The target is the sporulation initiation factor Spo0A domain protein from Thomasclavelia.

Target sequence: MNREFSIVILPKDQMIEKNSRDKNIFIMKRLYEIFLSIGAPNHLNGFGYLVSAIKRSCSDIEILTEITKELYPSVAREYSTTSSRVEQSIRHIIKVIWSNGNLVELEKMFGYRAKHRPCNSEFISMVTDRLLSEYKIYNE

Starting nanobody, numbered sequentially along the chain: QLQLVESGGGLVQAGGSMRLSCAASGSISAYTMGWHRQAPGKQRELVAAIGLHITYYDDSVKGRFTISRDNTKNTVYLQMNSLKVEDTAVYYCARSPPFYDDYAYWGQGTQVTVSS

Predicted complex (target, then binder):
């Protein structure tokens, strides 16, 4: 993978959500729908770790710039495991998705970015950004 | 319907710089915006994209091109530096569909020609 991927934190003057419970419900429903559509295997440990990581990223976008120092440890505490196991399990499920998942749905979700398997941070960032976009449109 | 109008293209010498603008007739703040290009005889390709919080660049333009947006002006920009003859193409602005089952919106394109 030779493509550049970066995270740009835009100013928060756009919106402060007053109804965070409704946002969480929307985000979780869409996330499970996306994972079903792309063929994410729900029996792998990485499934729960990815769901937790993306939920946390939707709640605090800046955590995506601190994946190793903040995101993985937070997921690890939730599941009583280690950051290393979280990282490895997420890498594994992404590999399975790109190997055995629904390529048509991956292309619909990620476009040309789906041509190559993303690393953990790319996958988490792309799905997070998509979910926040969908919620903003829904909430408008 | 949303309208996207690109501007800023033209003729430039290799090594030069150019800034493209894409003005949207409606809000873009909730959407991923992209610049694509199509060279003669080639398929249209994604050059750069900007979401709510992330950016993407094709490897061929990394370090030379910068995508940015001004949501208050409903405008997306592509700053192109260190231009090469290979960058010659029609550049199109696009707004990604809000859900993957919807249609994307495209501009009419602006020609960029890089001479040696």
């Amino acid at each position: 993978m030779n493509r550049e991927f970066s995270i740009v934190i835009l100013p928060k003057d756009q919106m402060i959500e007053k109804n965070s419970r409704d946002k969480n419900i929307f985000i979780m429903k869409r996330l499970y729908e996306i994972f079903l559509s792309i063929g994410a295997p729900n029996h792998l440990n990485g499934f729960g770790y990815l769901v937790s990581a993306i939920k946390r990223s939707c709640s605090d976008i800046e955590i995506l710039t601190e994946i190793t120092k903040e995101l993985y440890p937070s997921v690890a505490r939730e599941y009583s495991t280690t950051s290393s196991r979280v990282e490895q399990s997420i890498r594994h499920i992404i590999k399975v998705i790109w190997s055995n998942g629904n390529l048509v749905e991956l292309e619909k979700m990620f476009g040309y970015r789906a041509k190559h398997r993303p690393c953990n941070s790319e996958f988490i960032s792309m799905v997070t950004d998509r979910l926040l976009s969908e919620y903003k449109i829904y909430n408008e | 319907q949303l309208q996207l109008v690109e501007s800023g293209g033209g003729l430039v010498q290799a090594g030069g710089s150019m800034r493209l603008s894409c003005a949207a007739s409606g809000s873009i703040s909730a959407y991923t915006m992209g610049w694509h290009r199509q060279a003669p005889g080639k398929q249209r390709e994604l050059v750069a994209a900007i979401g709510l919080h992330i950016t993407y660049y094709d490897d061929s333009v990394k370090g030379r091109f910068t995508i940015s947006r001004d949501n208050t002006k409903n405008t997306v920009y592509l700053q192109m530096n260190s231009l090469k003859v290979e960058d010659t193409a029609v550049y199109y602005c696009a707004r990604s569909p809000p859900f993957y089952d919807d249609y994307a919106y495209w501009g009419q394109g602006t020609q960029v020609t890089v001479s040696s």

All structures and binding effects described here are computed predictions, and none has been measured.

A design with A30V and Y100E is predicted to bind about as well as the starting nanobody, the first baseline. True or false?

Result: False; predicted binding is far worse. Binder Val30 keeps alanine's contacts, but Glu100 only grazes target Lys108, against which Tyr100 rests. The pose also shifts. An opposite charge may not replace the ring's packing, though neither change is tested alone.

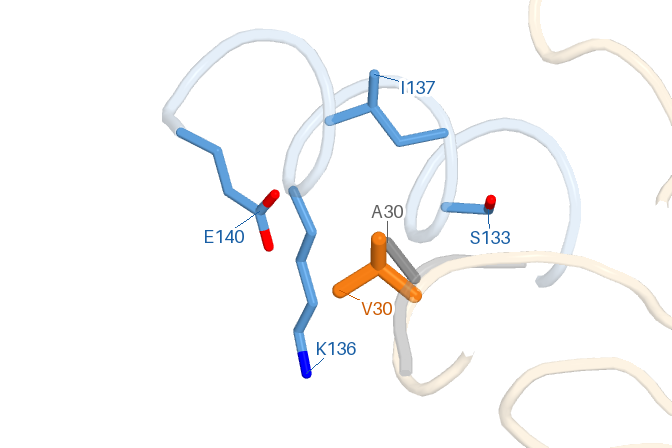
A30V with target Ser133, Lys136 and Ile137, showing the old side chain in gray, the new in orange and target residues in blue. Dashes in these pictures mark polar contacts in a single prediction; the text follows the consensus of the predictions, so the two can differ.

Would L52Y with Y100Q be expected to raise or lower binding relative to the baseline?

Result: Lower it, most likely by a lot. In the baseline, binder Leu52 lies against target Leu132 and Ser133, and binder Tyr100 against target Lys108. The new design cannot be placed reliably, so its contacts offer no explanation.

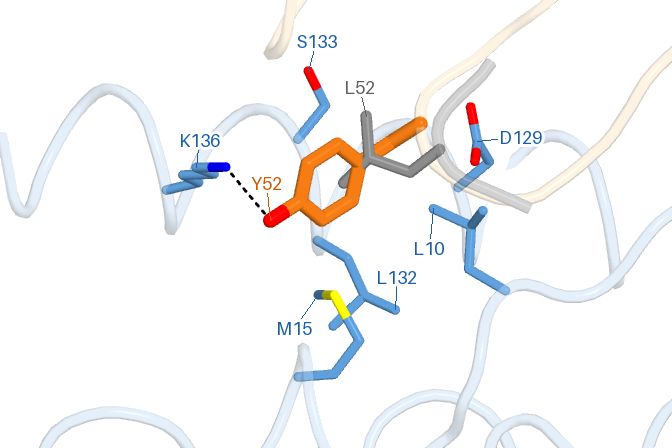
L52Y with target Asp129, Leu132 and Ser133.

Would a design with G51A and P98Y be predicted to bind better or worse than the baseline?

Result: Far worse. Binder Ala51, like glycine, makes little contact. Tyr98 keeps proline's contact with target Ile137 and adds Arg130, Ser133 and Glu134, but the binder shifts and loses hydrogen bonds to target Ser133 and Arg3. The added bulk may displace it.

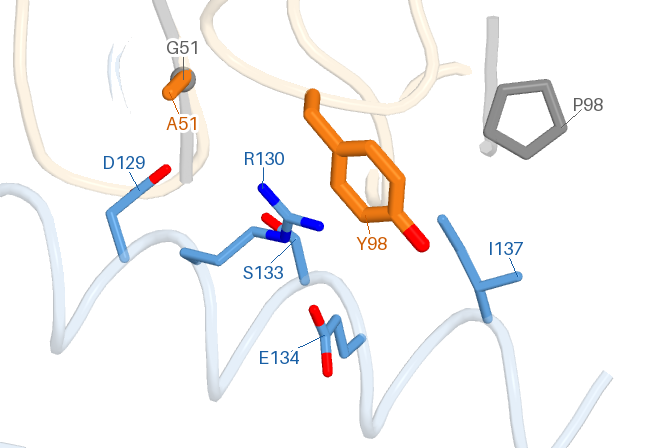
P98Y and G51A with target Asp129, Arg130, Glu134 and Ile137, the old binder overlaid on the new pose.

Is predicted binding enhanced by I54D?

Result: No, essentially unaltered, and the baseline stays. Binder Ile54 sits among target Phe5, Ser125, Met126 and Asp129. In a different pose, Asp54 forms a salt bridge with target Arg113 near the like-charged Glu122. The new attraction may offset that repulsion and the lost packing.

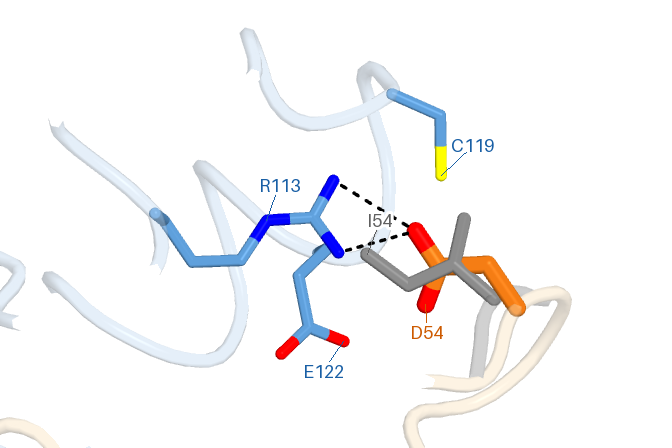
I54D with target Arg113 and Glu122, the old binder overlaid on the new pose.

T55V with S96Q leaves predicted binding about the same. True or false?

Result: False; it improves, and both changes enter the baseline. Binder Thr55 pairs its backbone with target Ser6, whereas Val55 pairs with target Val8 and touches Leu10. Valine favors strands and may suit this nonpolar stretch. Binder Gln96 brushes target Met109 and Arg130, where serine has no lasting contact, so it could also contribute.

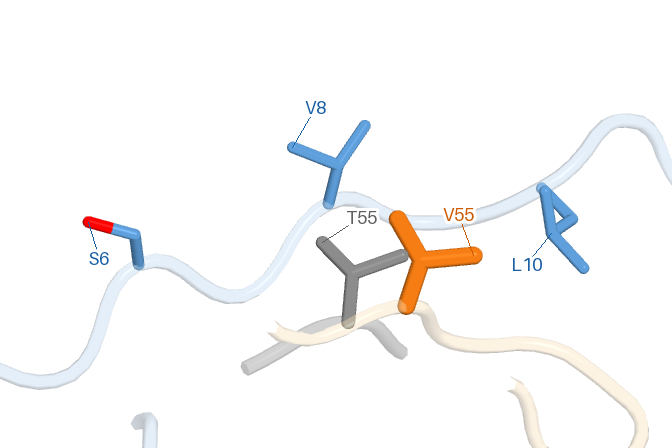
T55V with target Ser6, Val8 and Leu10.

Should Q96Y with D101G be expected to raise or lower binding?

Result: Lower it, most likely. Binder Tyr96 trades glutamine's light contacts for packing against target Tyr112, while position 101 has no stable contact either way. Other binder residues gain packing too, so the contacts do not explain the decline.

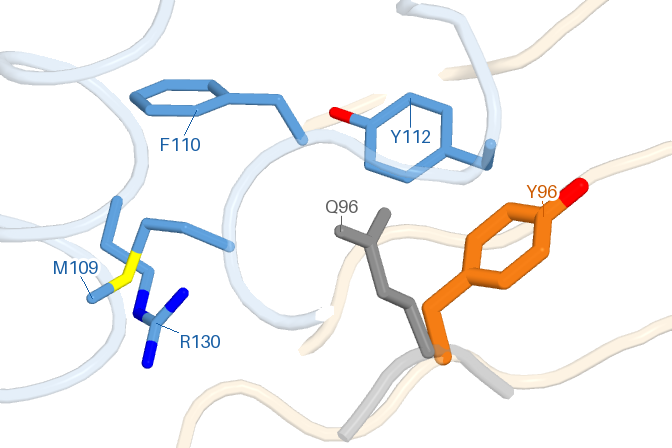
Q96Y with target Met109, Tyr112 and Arg130.

Is the H53G design predicted to bind better or worse than the baseline?

Result: Far worse. Binder His53 rests against target Ile61, and its backbone hydrogen-bonds to target Leu10 and Asp129. The glycine design yields no dependable pose. Removing the side chain may both cost packing and loosen that backbone.

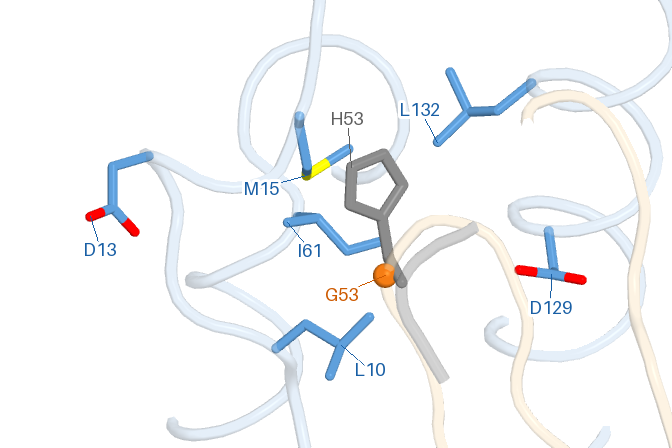
H53G with target Leu10, Ile61 and Asp129.

Does V55W enhance modelled binding?

Result: No, it diminishes it. Binder Trp55 keeps neither valine's backbone bond to target Val8 nor its contact with target Leu10. The large ring is probably a poor fit along this strand.

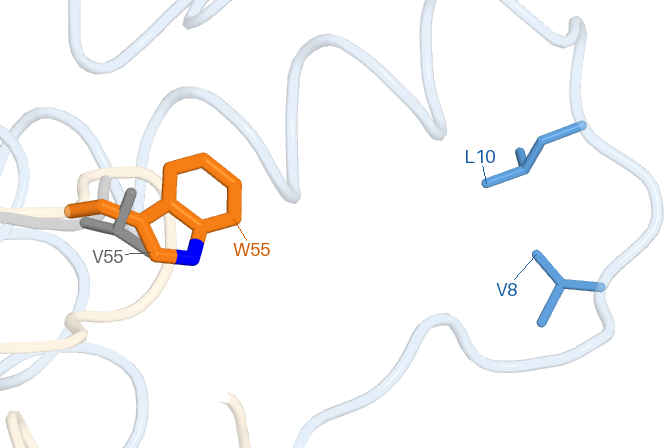
V55W with target Val8 and Leu10.

A design with D58W and F99L matches the baseline in predicted binding. True or false?

Result: False; it does better and becomes the baseline. Binder Asp58 only skims target Tyr112, while Trp58 lies against target Glu4 and Phe5. Binder Phe99 meets only target Glu134, whereas Leu99 also reaches Ile34, Lys108 and Arg130 and adds a backbone hydrogen bond to Glu134. Both changes broaden the packing, so either could be responsible.

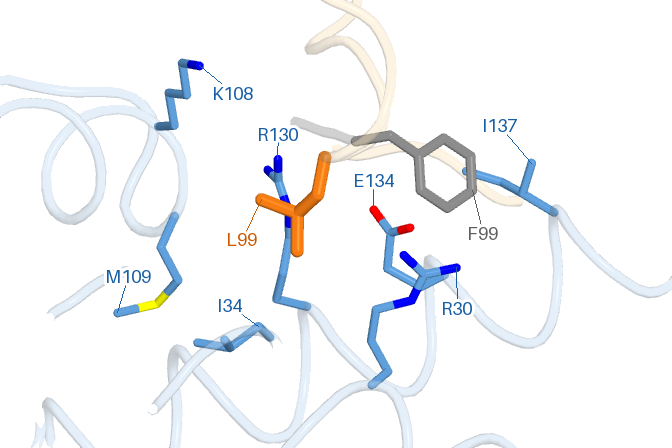
F99L with target Ile34, Lys108, Arg130 and Glu134.

Relative to the baseline, would T32H be expected to raise or lower binding?

Result: Raise it, most likely, and the change is kept. Binder Thr32 hardly reaches target Asp129. His32 hydrogen-bonds to it and rests against both it and target Arg130. The longer polar side chain appears to span the gap, outweighing hydrogen bonds lost from binder Tyr56 and Pro97.

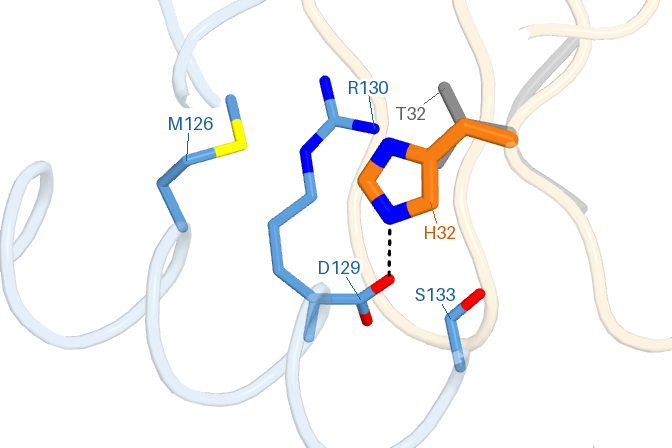
T32H with target Asp129 and Arg130.

Would I50E with L99Y give better or worse predicted binding?

Result: Far worse. Binder Glu50 loses isoleucine's contact with target Leu10. Binder Tyr99 only grazes target Arg30 and Glu134, giving up leucine's place among Ile34, Lys108, Met109 and Arg130. A charge beside a nonpolar residue and an oversized ring are both plausible causes.

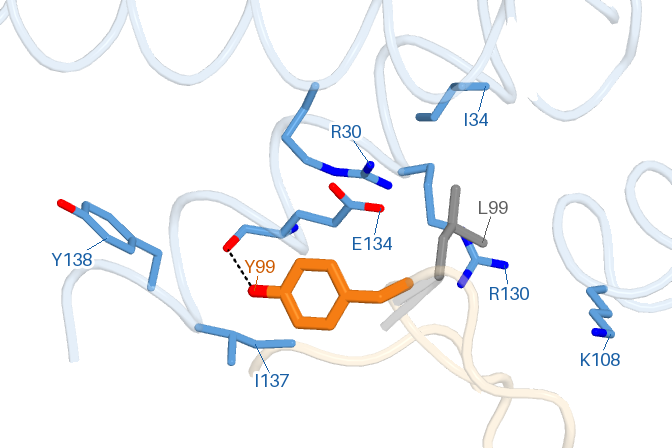
L99Y with target Arg30, Ile34, Lys108 and Glu134.

Is computed binding enhanced by I54L with L99D?

Result: No, greatly diminished. Binder Leu54 retains target Ile7, Ser125 and Asp129 but loses isoleucine's contacts with Ile9 and Met126. Binder Asp99 abandons leucine's site and scarcely meets target Arg130, despite their opposite charges. Branching may matter at 54, and nonpolar surface at 99.

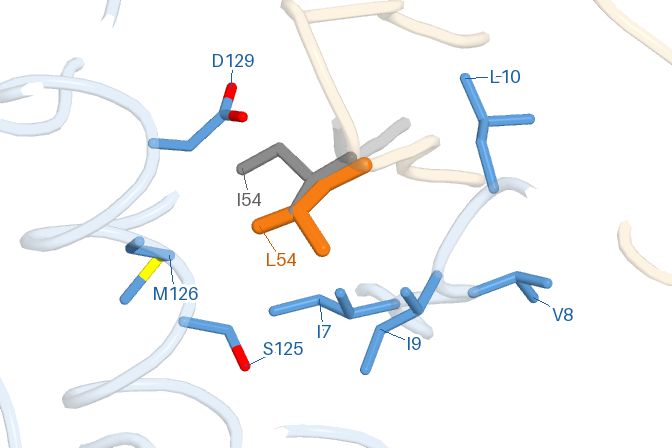
I54L with target Ile7, Ile9 and Met126.

L52G with D102S leaves predicted binding near the baseline. True or false?

Result: False; it is far worse. Binder Gly52 keeps the backbone bond to target Asp129 but lacks leucine's packing against Leu132 and Ser133. Binder Ser102 loses aspartate's salt bridge to target Lys108. Either loss could account for the drop.

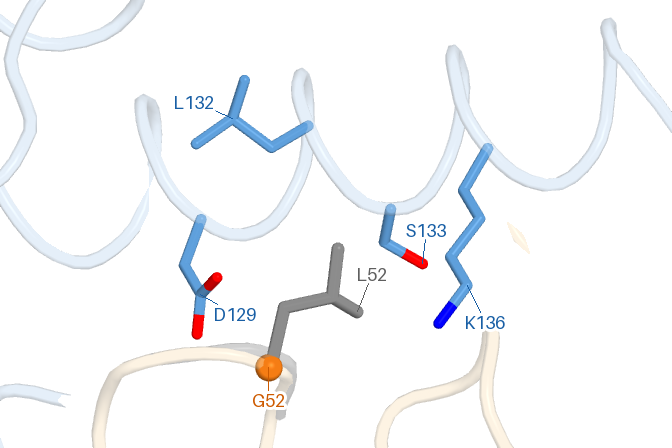
L52G with target Asp129, Leu132 and Ser133.

Is S29V expected to raise or lower binding?

Result: Lower it, most likely sharply. Binder Ser29 lightly touches target Lys136 and Glu140, and Val29 makes fuller contact with Lys136, so the local contacts do not explain the outcome. Elsewhere, binder Asp59, Pro98 and Leu99 each lose an interaction, suggesting an indirect effect.

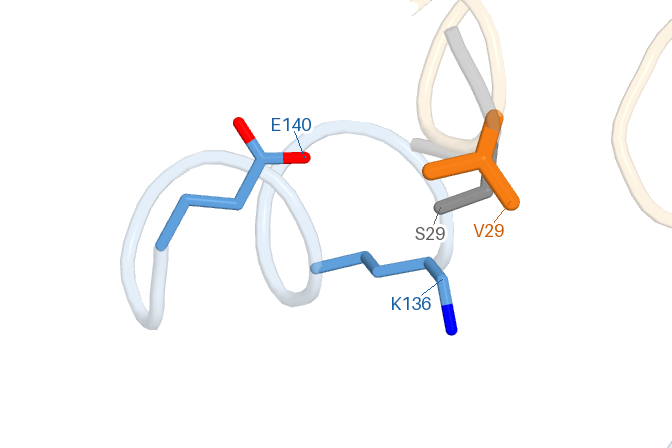
S29V with target Lys136 and Glu140.

Is a design with H32T and I54S modelled to bind better or worse than the baseline?

Result: Far worse. Binder Thr32 loses histidine's hold on target Asp129 and Arg130. Binder Ser54 hydrogen-bonds to Asp129 but gives up isoleucine's packing, including target Ile7, Ile9 and Met126, and the pose shifts. The new polar contacts apparently cannot repay the combined losses.

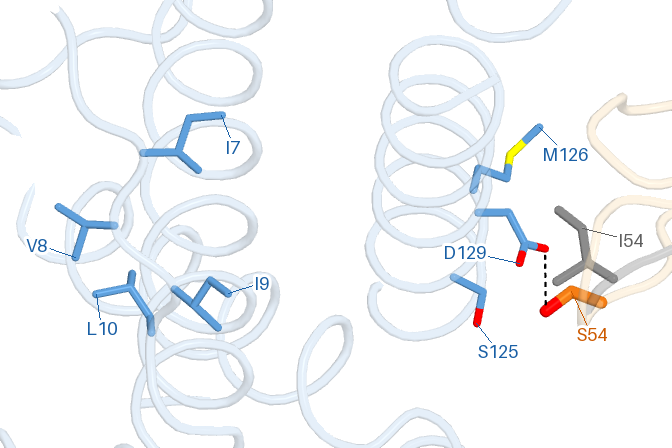
I54S with target Ile7, Ile9, Met126 and Asp129.

Do Y56L and L99N together enhance predicted binding?

Result: No, they diminish it greatly. Binder Tyr56 contacts target Ile7, Tyr112 and Met126 and hydrogen-bonds to Arg130; Leu56 meets target Phe5, Ile7 and Arg113 without that bond. Binder Asn99 bonds to Arg130 but loses leucine's packing. Both changes may leave nonpolar surface uncovered.

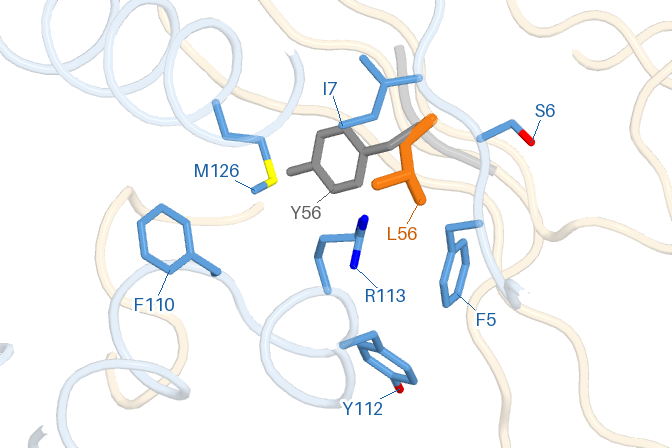
Y56L with target Phe5, Ile7, Tyr112, Arg113 and Met126.

A design with Y56H and P98L is predicted to bind about as well as the baseline. True or false?

Result: False; it fares far worse. Binder His56 retains only a faint contact with target Tyr112, perhaps because it lacks tyrosine's reach. Binder Leu98 keeps proline's contact with target Ile137 but loses Glu134, which may add to the cost.

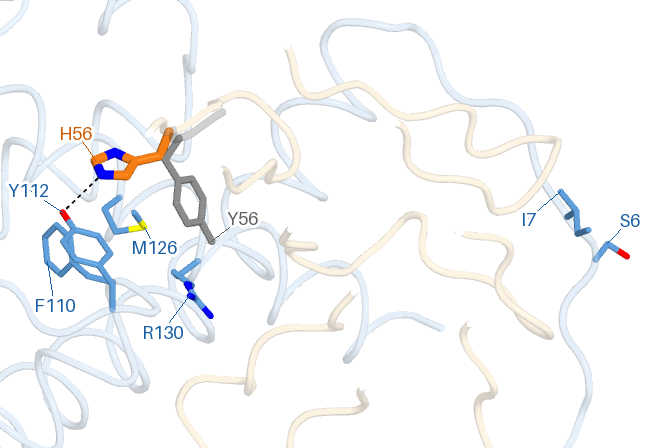
Y56H with target Ile7, Tyr112, Met126 and Arg130.

The best design overall carries T32H, T55V, D58W, S96Q and F99L. It is predicted to bind far better than the starting nanobody, with a confidently modelled interface.

Its sequence: QLQLVESGGGLVQAGGSMRLSCAASGSISAYHMGWHRQAPGKQRELVAAIGLHIVYYWDSVKGRFTISRDNTKNTVYLQMNSLKVEDTAVYYCARQPPLYDDYAYWGQGTQVTVSS

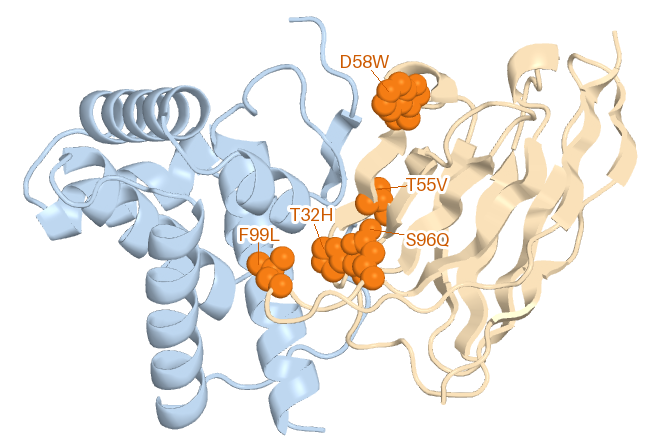
The whole final complex, with the target pale blue, the binder pale orange and side chains that differ from the start as orange spheres.

Against this target, the predictions favor a binder whose CDR2 runs alongside the target's N-terminal strand, with binder His53, Val55, Tyr57 and the adjoining framework Asp59 pairing backbones with target Leu10, Val8, Ser6 and Glu4. They favor a compact branched side chain at 55, aliphatic ones at 50, 52 and 54, and aromatic ones at 56 and 58. On the target's helices, they favor binder histidine at 32 to reach Asp129, leucine at 99 to fit among Ile34, Lys108, Met109 and Arg130, and an acid at 102 facing Lys108. Single changes support His32, His53 and Val55, while most other preferences rest on paired changes and are less certain.

The predictions argue against valine at binder position 29, glycine at 53 and tryptophan at 55. With the same caution about pairs, they also disfavor glycine or tyrosine at 52, smaller side chains at 56, larger ones at 98, and polar or aromatic ones at 99. Aspartate at 54 is tolerated in the starting nanobody, but with a different pose and no predicted gain.